Edits to a minibinder against a Clostridium aminophilum acyl-CoA thioesterase

The binder covered a mixed surface on the acyl-CoA thioesterase of [Clostridium] aminophilum: the greasy face of the C-terminal helix and its lysine-rich tail, a tyrosine-bearing loop, a stretch near the N-terminus, and a cluster of basic residues. All structures and outcomes here came from computer prediction, and nothing was measured at the bench.

Target sequence: MEEMTQLTDEQLGKIRENRNKDNTFAYEMGFQGVRLSAGHCRGELTVTEHLMNPIGSVHGGCLFTMADSTAGMAASSYGYKVTTMDADFHYLRAGIGVKKLISEAKVLKRGKRAIVVSVDVMDETERVLCTGTFTFMSLGEPYDAVKDVLKSMKK

Starting binder, 92 residues: GFTFTADGDILNIKFEKGQFIGSLYLDDPDEEPDPWELEVLRVIAANVLGLPSDNDVTDEQLRALFAEFRREVARGEVNPEDFDAFIRRFFQ

Predicted starting complex, target first:
Amino acid sequence: MEEMTQLTDEQLGKIRENRNKDNTFAYEMGFQGVRLSAGHCRGELTVTEHLMNPIGSVHGGCLFTMADSTAGMAASSYGYKVTTMDADFHYLRAGIGVKKLISEAKVLKRGKRAIVVSVDVMDETERVLCTGTFTFMSLGEPYDAVKDVLKSMKK
Amino acid sequence: GFTFTADGDILNIKFEKGQFIGSLYLDDPDEEPDPWELEVLRVIAANVLGLPSDNDVTDEQLRALFAEFRREVARGEVNPEDFDAFIRRFFQ
């Protein structure tokens, strides 16, 4: 499985760092993609008080943003920038008293331009709070981790 | 050199040290390559043919190369992982 990974660990690391910085909306919430491999991303987020909804659970928008950010990063593991095209997302358990969120995204299908990704968002005890399926469109523009290799060949 | 690895209709391209430089989509021989595909084709063709960076290979030639390659792959006449050999044959 990993022997078929098209990007090097170094290239994947650069994409992860780039997305963590450039996704400023999720970054300001405290989201970090902490592991990225071909078709898979783990995200983490420390829950702060301002992320709670009026009833004292983690805001549904925060949970969605975390899922979208994690799934999008998994979709970008093939080297190309992506954008969210569609999402089907389910809130299964209220995040009451949750201090840390964990997300796991796995690519289900890589088509020509569309990439279908499943994602779970969990609490610190690994109980699933939300689950979803996202579709991303590849924009045809690669990350610098890919572009820079090609540029070095043009010397 | 280049390593070409086919995954269905996607051709993934690595260069020396295993660094990924791009993907080519093989599913529709008549579809125009996107700007990055064309750029990847330009660099691969120049490298395979031993041409300098200011060579005379045109976008039209690269589009023709890629269209014919995709047709031959679709017909089972060429192994997509032998794209470098195809380039040499196309340009003689």

Each mutant carried one edit and was compared with the template, the best design up to that point.

The first edit was Q19->E, in a binder loop where the glutamine rested against target V149. The prediction was essentially unchanged, and the template stayed. Glutamate kept the contact, probably because it offers the valine the same short hydrocarbon stem.

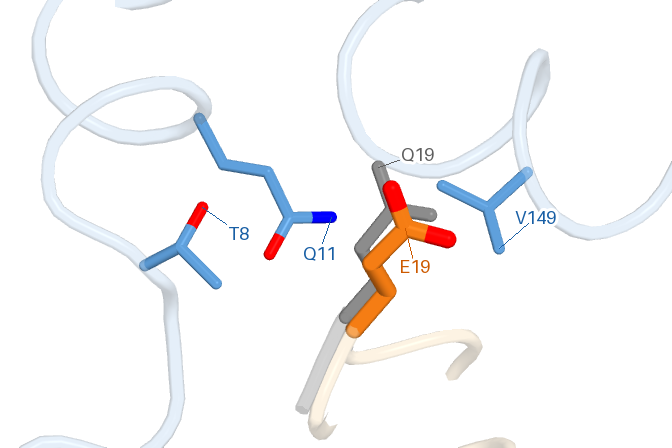
Q19->E with target T8, Q11 and V149; close-ups show the old side chain in gray, the new one in orange and target residues in blue. Here and below, any dashes link polar atoms that lie close in one sampled model; a bond that most other predictions lack is treated as absent in the text.

G22->Y put a ring on the binder's third strand, where glycine had only grazed target Y80 and V146. This mutant scored far below the template. The tyrosine packed against Y80 and hydrogen-bonded to it, and binder Y25 gained contacts, but binder F20 lost Y80, I21 lost V149 and D27 lost K112. The added bulk seemed to push its neighbours out of place.

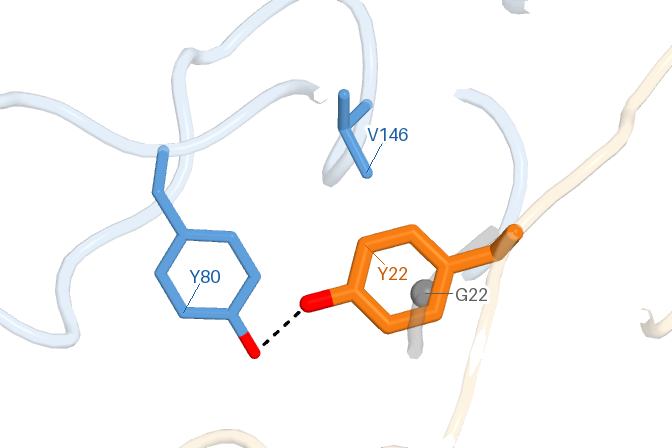
G22->Y with target Y80 and V146.

F15->M replaced a binder loop phenylalanine that lay against target M153. The modelled interaction got much weaker. The mutant could not be placed on the target reliably, so there were no contacts to explain why another hydrophobic residue fared so poorly.

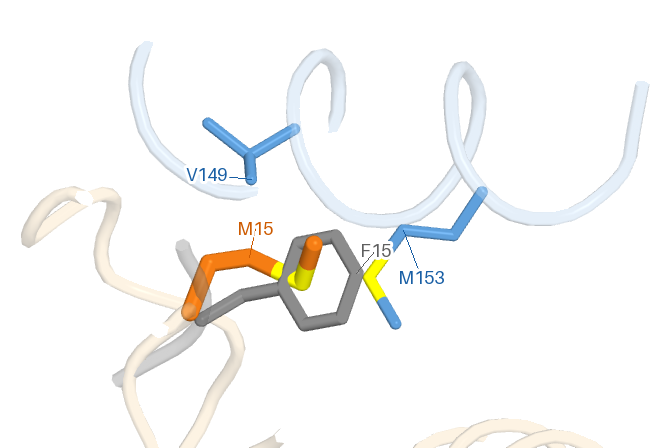
F15->M, overlaid on the template's pose, with target V149 and M153.

Next came F20->H. This binder loop phenylalanine touched target Q6, L7, Y80 and V146, while its backbone hydrogen-bonded to Q11. The mutant came out far behind in the prediction, and its position on the target was uncertain. A smaller, more polar ring was plausibly a poor filler for this largely nonpolar site.

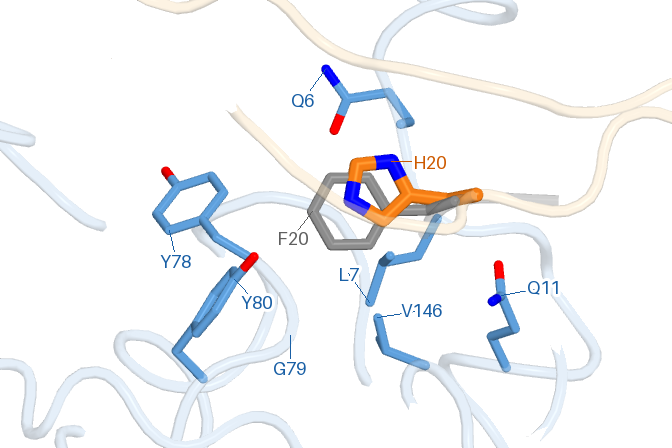
F20->H with target Q6, L7, Q11, Y80 and V146.

D54->E lengthened a binder loop aspartate that had no consistent contact with the target. It scored above the template and took its place. The glutamate lay against target K154 and hydrogen-bonded to the backbone of K155, and the backbone of binder L51 also bonded to K155. The extra methylene probably brought the target's tail within reach.

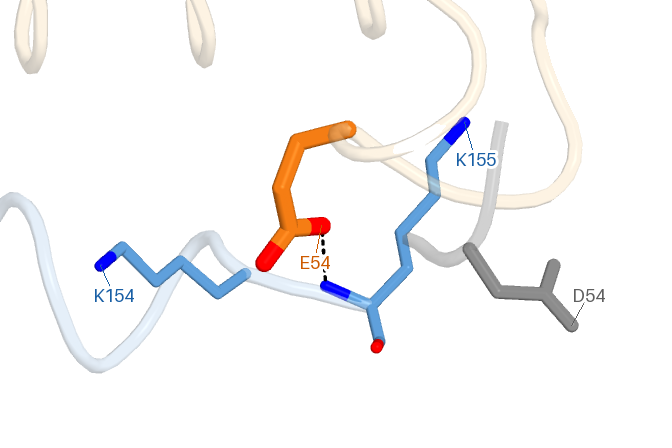
D54->E, with the old binder overlaid on the new pose, beside target K154 and K155.

In the binder's first helix, E37->I changed a glutamate that just brushed target R113. The modelled interaction got weaker. Isoleucine only skimmed Y80, and binder N12 lost a hydrogen bond to Q6, while S23 and Y25 lost packing against Y80 and R113. Giving up an acid near an arginine, with little hydrophobic burial in return, may have been the cost.

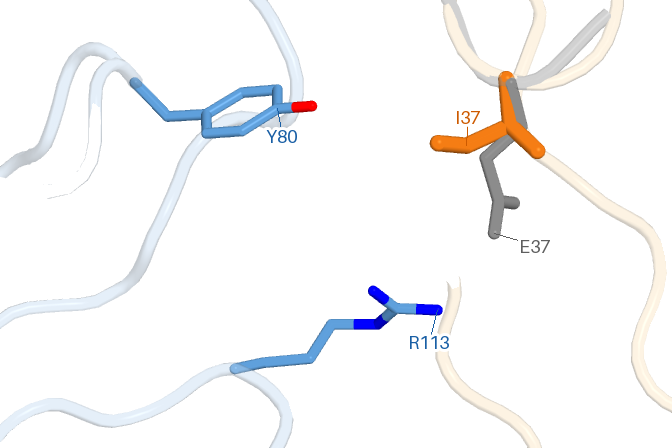
E37->I with target Y80 and R113.

I21->W enlarged a residue on the binder's third strand that sat on V149, L150 and M153 of the target helix. The mutant fell far below the template in the prediction. No dependable binding arrangement emerged; the indole was probably too large for the space against the helix.

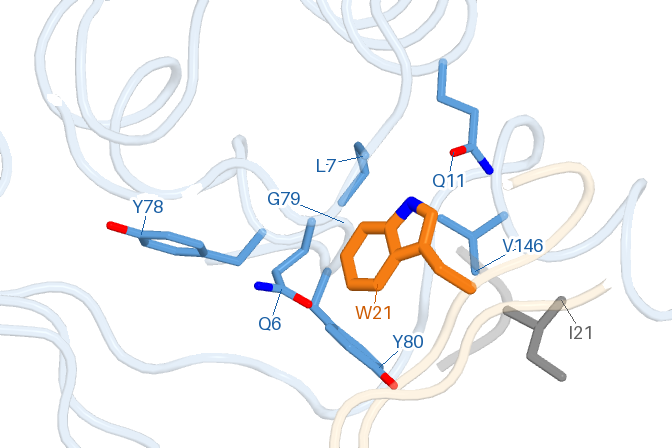
I21->W, overlaid on the template's pose, with target Q6, L7, Y80 and V146.

W36->Y altered the tryptophan in the binder's first helix that touched target Y80, P142, K147 and L150. This mutant came out ahead in the prediction and became the template, with E54 carried along. Tyrosine kept the same partners, and binder V40 now reached L150, suggesting that the smaller ring let the helices settle closer. The N12, S23 and Y25 contacts lost with E37->I disappeared here too, so their loss alone was unlikely to explain that earlier setback.

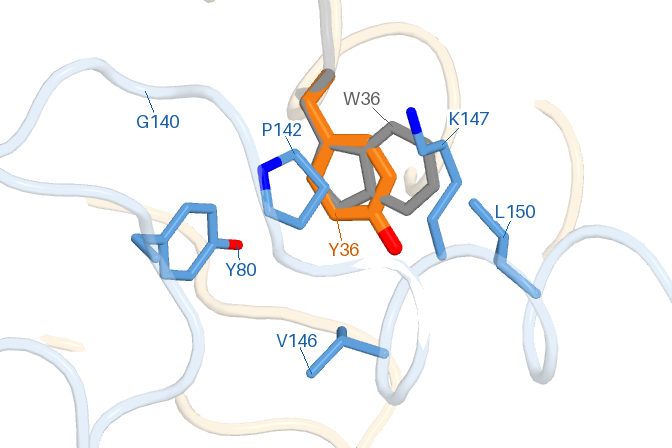
W36->Y with target Y80, P142, K147 and L150.

S23->Y changed a serine on the binder's third strand that hydrogen-bonded to target R110 and, through its backbone, to Y80. The modelled interaction became far weaker. Tyrosine kept the backbone bond and packed on Y80, and binder K14 gained a bond to the backbone of T5, but the bond to R110 was gone. The site appeared to suit a small hydroxyl better than a large ring.

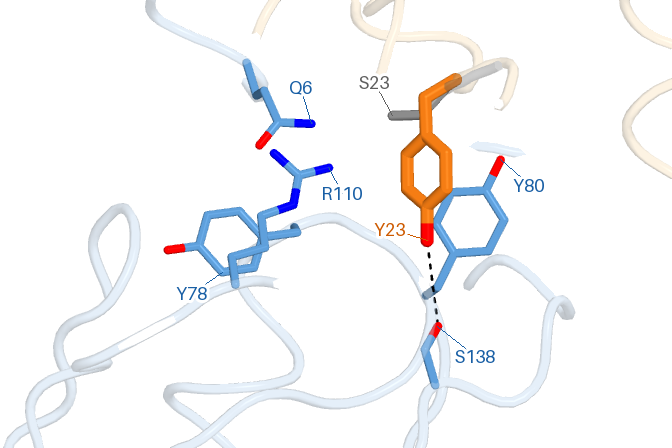
S23->Y with target Y80 and R110.

Near the binder's N-terminus, F2->I replaced a loop phenylalanine that leaned on target M153. It scored well below the template, a large drop, and the complex could not be modelled with confidence. Methionine often packs well against aromatic rings, which a shorter, branched side chain may have failed to imitate.

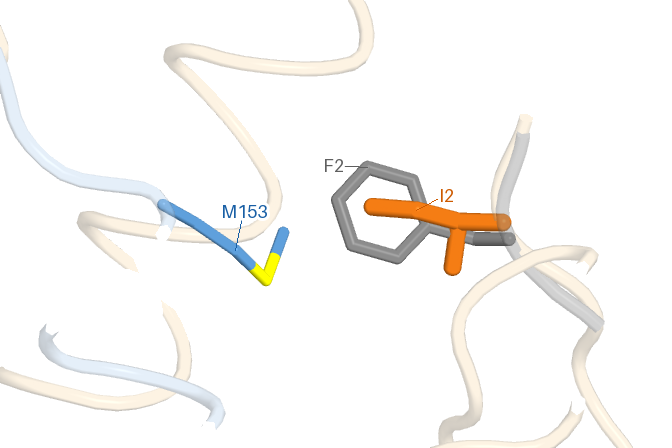
F2->I, overlaid on the template's pose, with target M153.

F15->N returned to the other binder phenylalanine on target M153. The modelled interaction got stronger, and N15 joined Y36 and E54 in the template. Asparagine still touched M153, while binder I21 no longer did. The contacts did not explain the gain. Since methionine had done so badly here, albeit in an earlier template, neither greasiness nor simple loss of the ring accounted for both results.

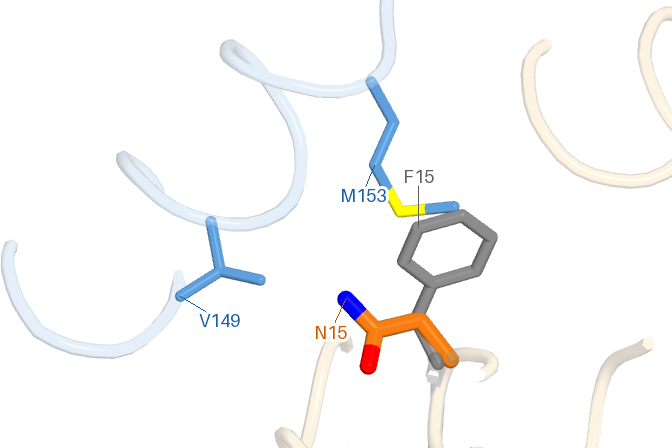
F15->N with target V149 and M153.

D27->T removed the charge from a binder loop aspartate that by now only grazed target K112. The mutant scored about level with the template and was not kept. Threonine packed against K112, so either that contact offset the lost charge or neither mattered much.

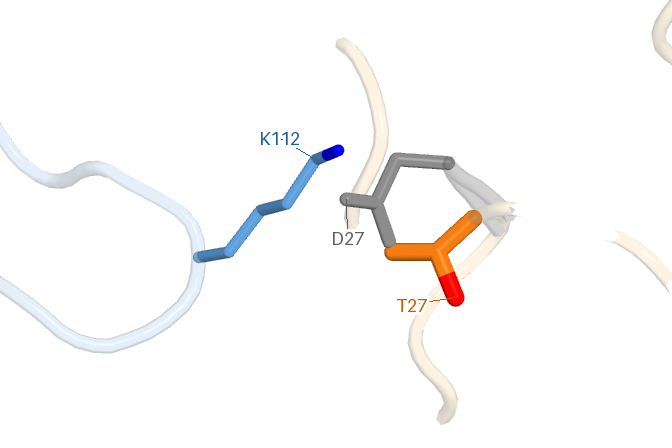
D27->T with target K112.

E39->A shortened a glutamate in the binder's first helix that formed a salt bridge with target K154. The prediction put this mutant far behind. Alanine made no lasting contact, and binder E54 lost its bond to the K155 backbone; a new salt bridge between binder E31 and target R113 did not compensate. E39 probably helped hold the target's tail where E54 could meet it.

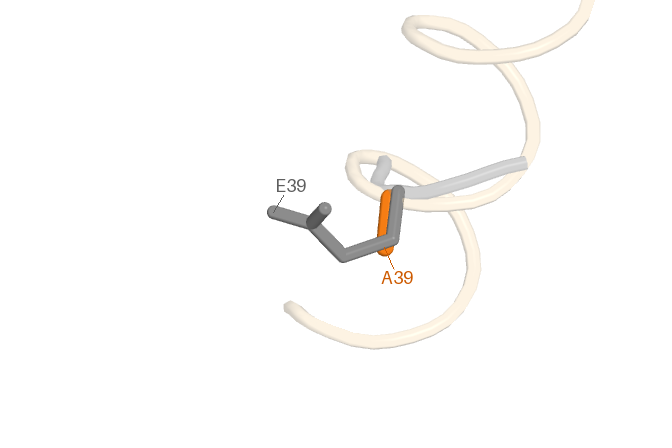
E39->A, with the old binder overlaid on the new pose and no target residue near enough to draw.

Q19->E was then tried in the current template, where the binder's glutamine still rested on target V149. Once more the modelled interaction held steady, and the template was retained. Glutamate made the same contact, again suggesting indifference to the choice of amide or acid.

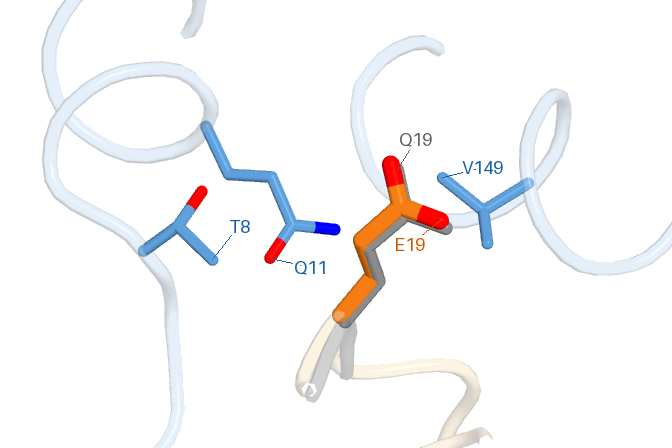
Q19->E in the later template, with target T8, Q11 and V149.

F20->S swapped the binder ring lodged among target Q6, L7, Y80 and V146 for a small hydroxyl. The mutant scored far below the template. Serine kept L7 and the backbone bond to Q11 but lost the rest. Taken with the histidine result, this pointed to a need for a large nonpolar side chain.

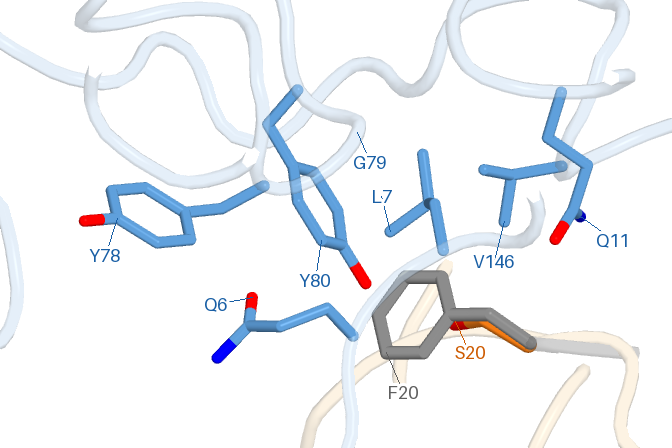
F20->S with target Q6, L7, Q11, Y80 and V146.

D27->E extended the binder aspartate that lightly touched target K112. It came out neither ahead nor behind in the prediction and was left aside. Glutamate found no steady partner, although binder E31 gained a salt bridge with R113. As with threonine, position 27 seemed to contribute little.

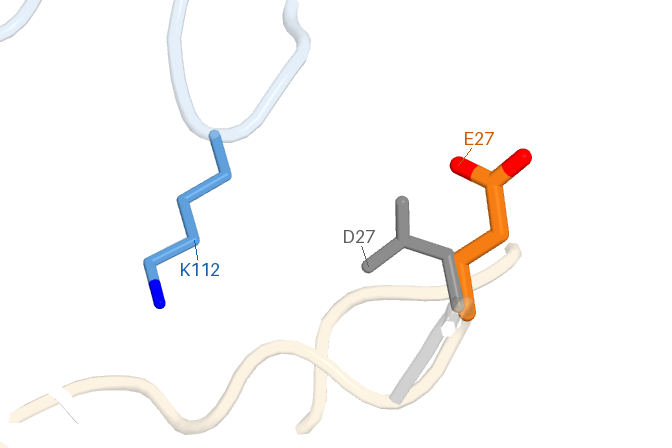
D27->E with target K112.

The best design overall carried D54->E, W36->Y and F15->N. It scored far above the starting binder, and its interface was predicted with confidence.

Final binder: GFTFTADGDILNIKNEKGQFIGSLYLDDPDEEPDPYELEVLRVIAANVLGLPSENDVTDEQLRALFAEFRREVARGEVNPEDFDAFIRRFFQ

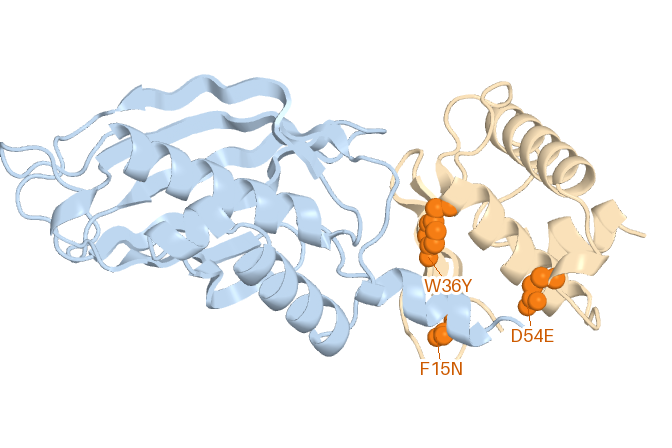
The final complex, with the target in pale blue, the binder in pale orange and side chains that differ from the start as orange spheres.

Against this target, the predictions favored well-fitted nonpolar side chains at the centre of the interface. These were binder F20 among target Q6, L7, Y80 and V146, I21 on V149 and L150, and F2 on M153. At binder position 36, tyrosine was preferred to tryptophan against Y80, P142, K147 and L150. At position 15, asparagine was favored beside M153 and methionine was not, for reasons that remained unclear.

Along the basic edges, the predictions favored acids long enough to reach: binder E39 for target K154, and E54 for K154 and K155. They also favored a small serine at binder position 23, bonded to R110, and glutamate over isoleucine at 37, near R113. Positions 19 and 27 tolerated the modest changes tried. The edits to avoid, by these predictions, were large rings at binder positions 21 to 23, smaller or more polar replacements for F20, isoleucine in place of F2, and loss of the acid at 39.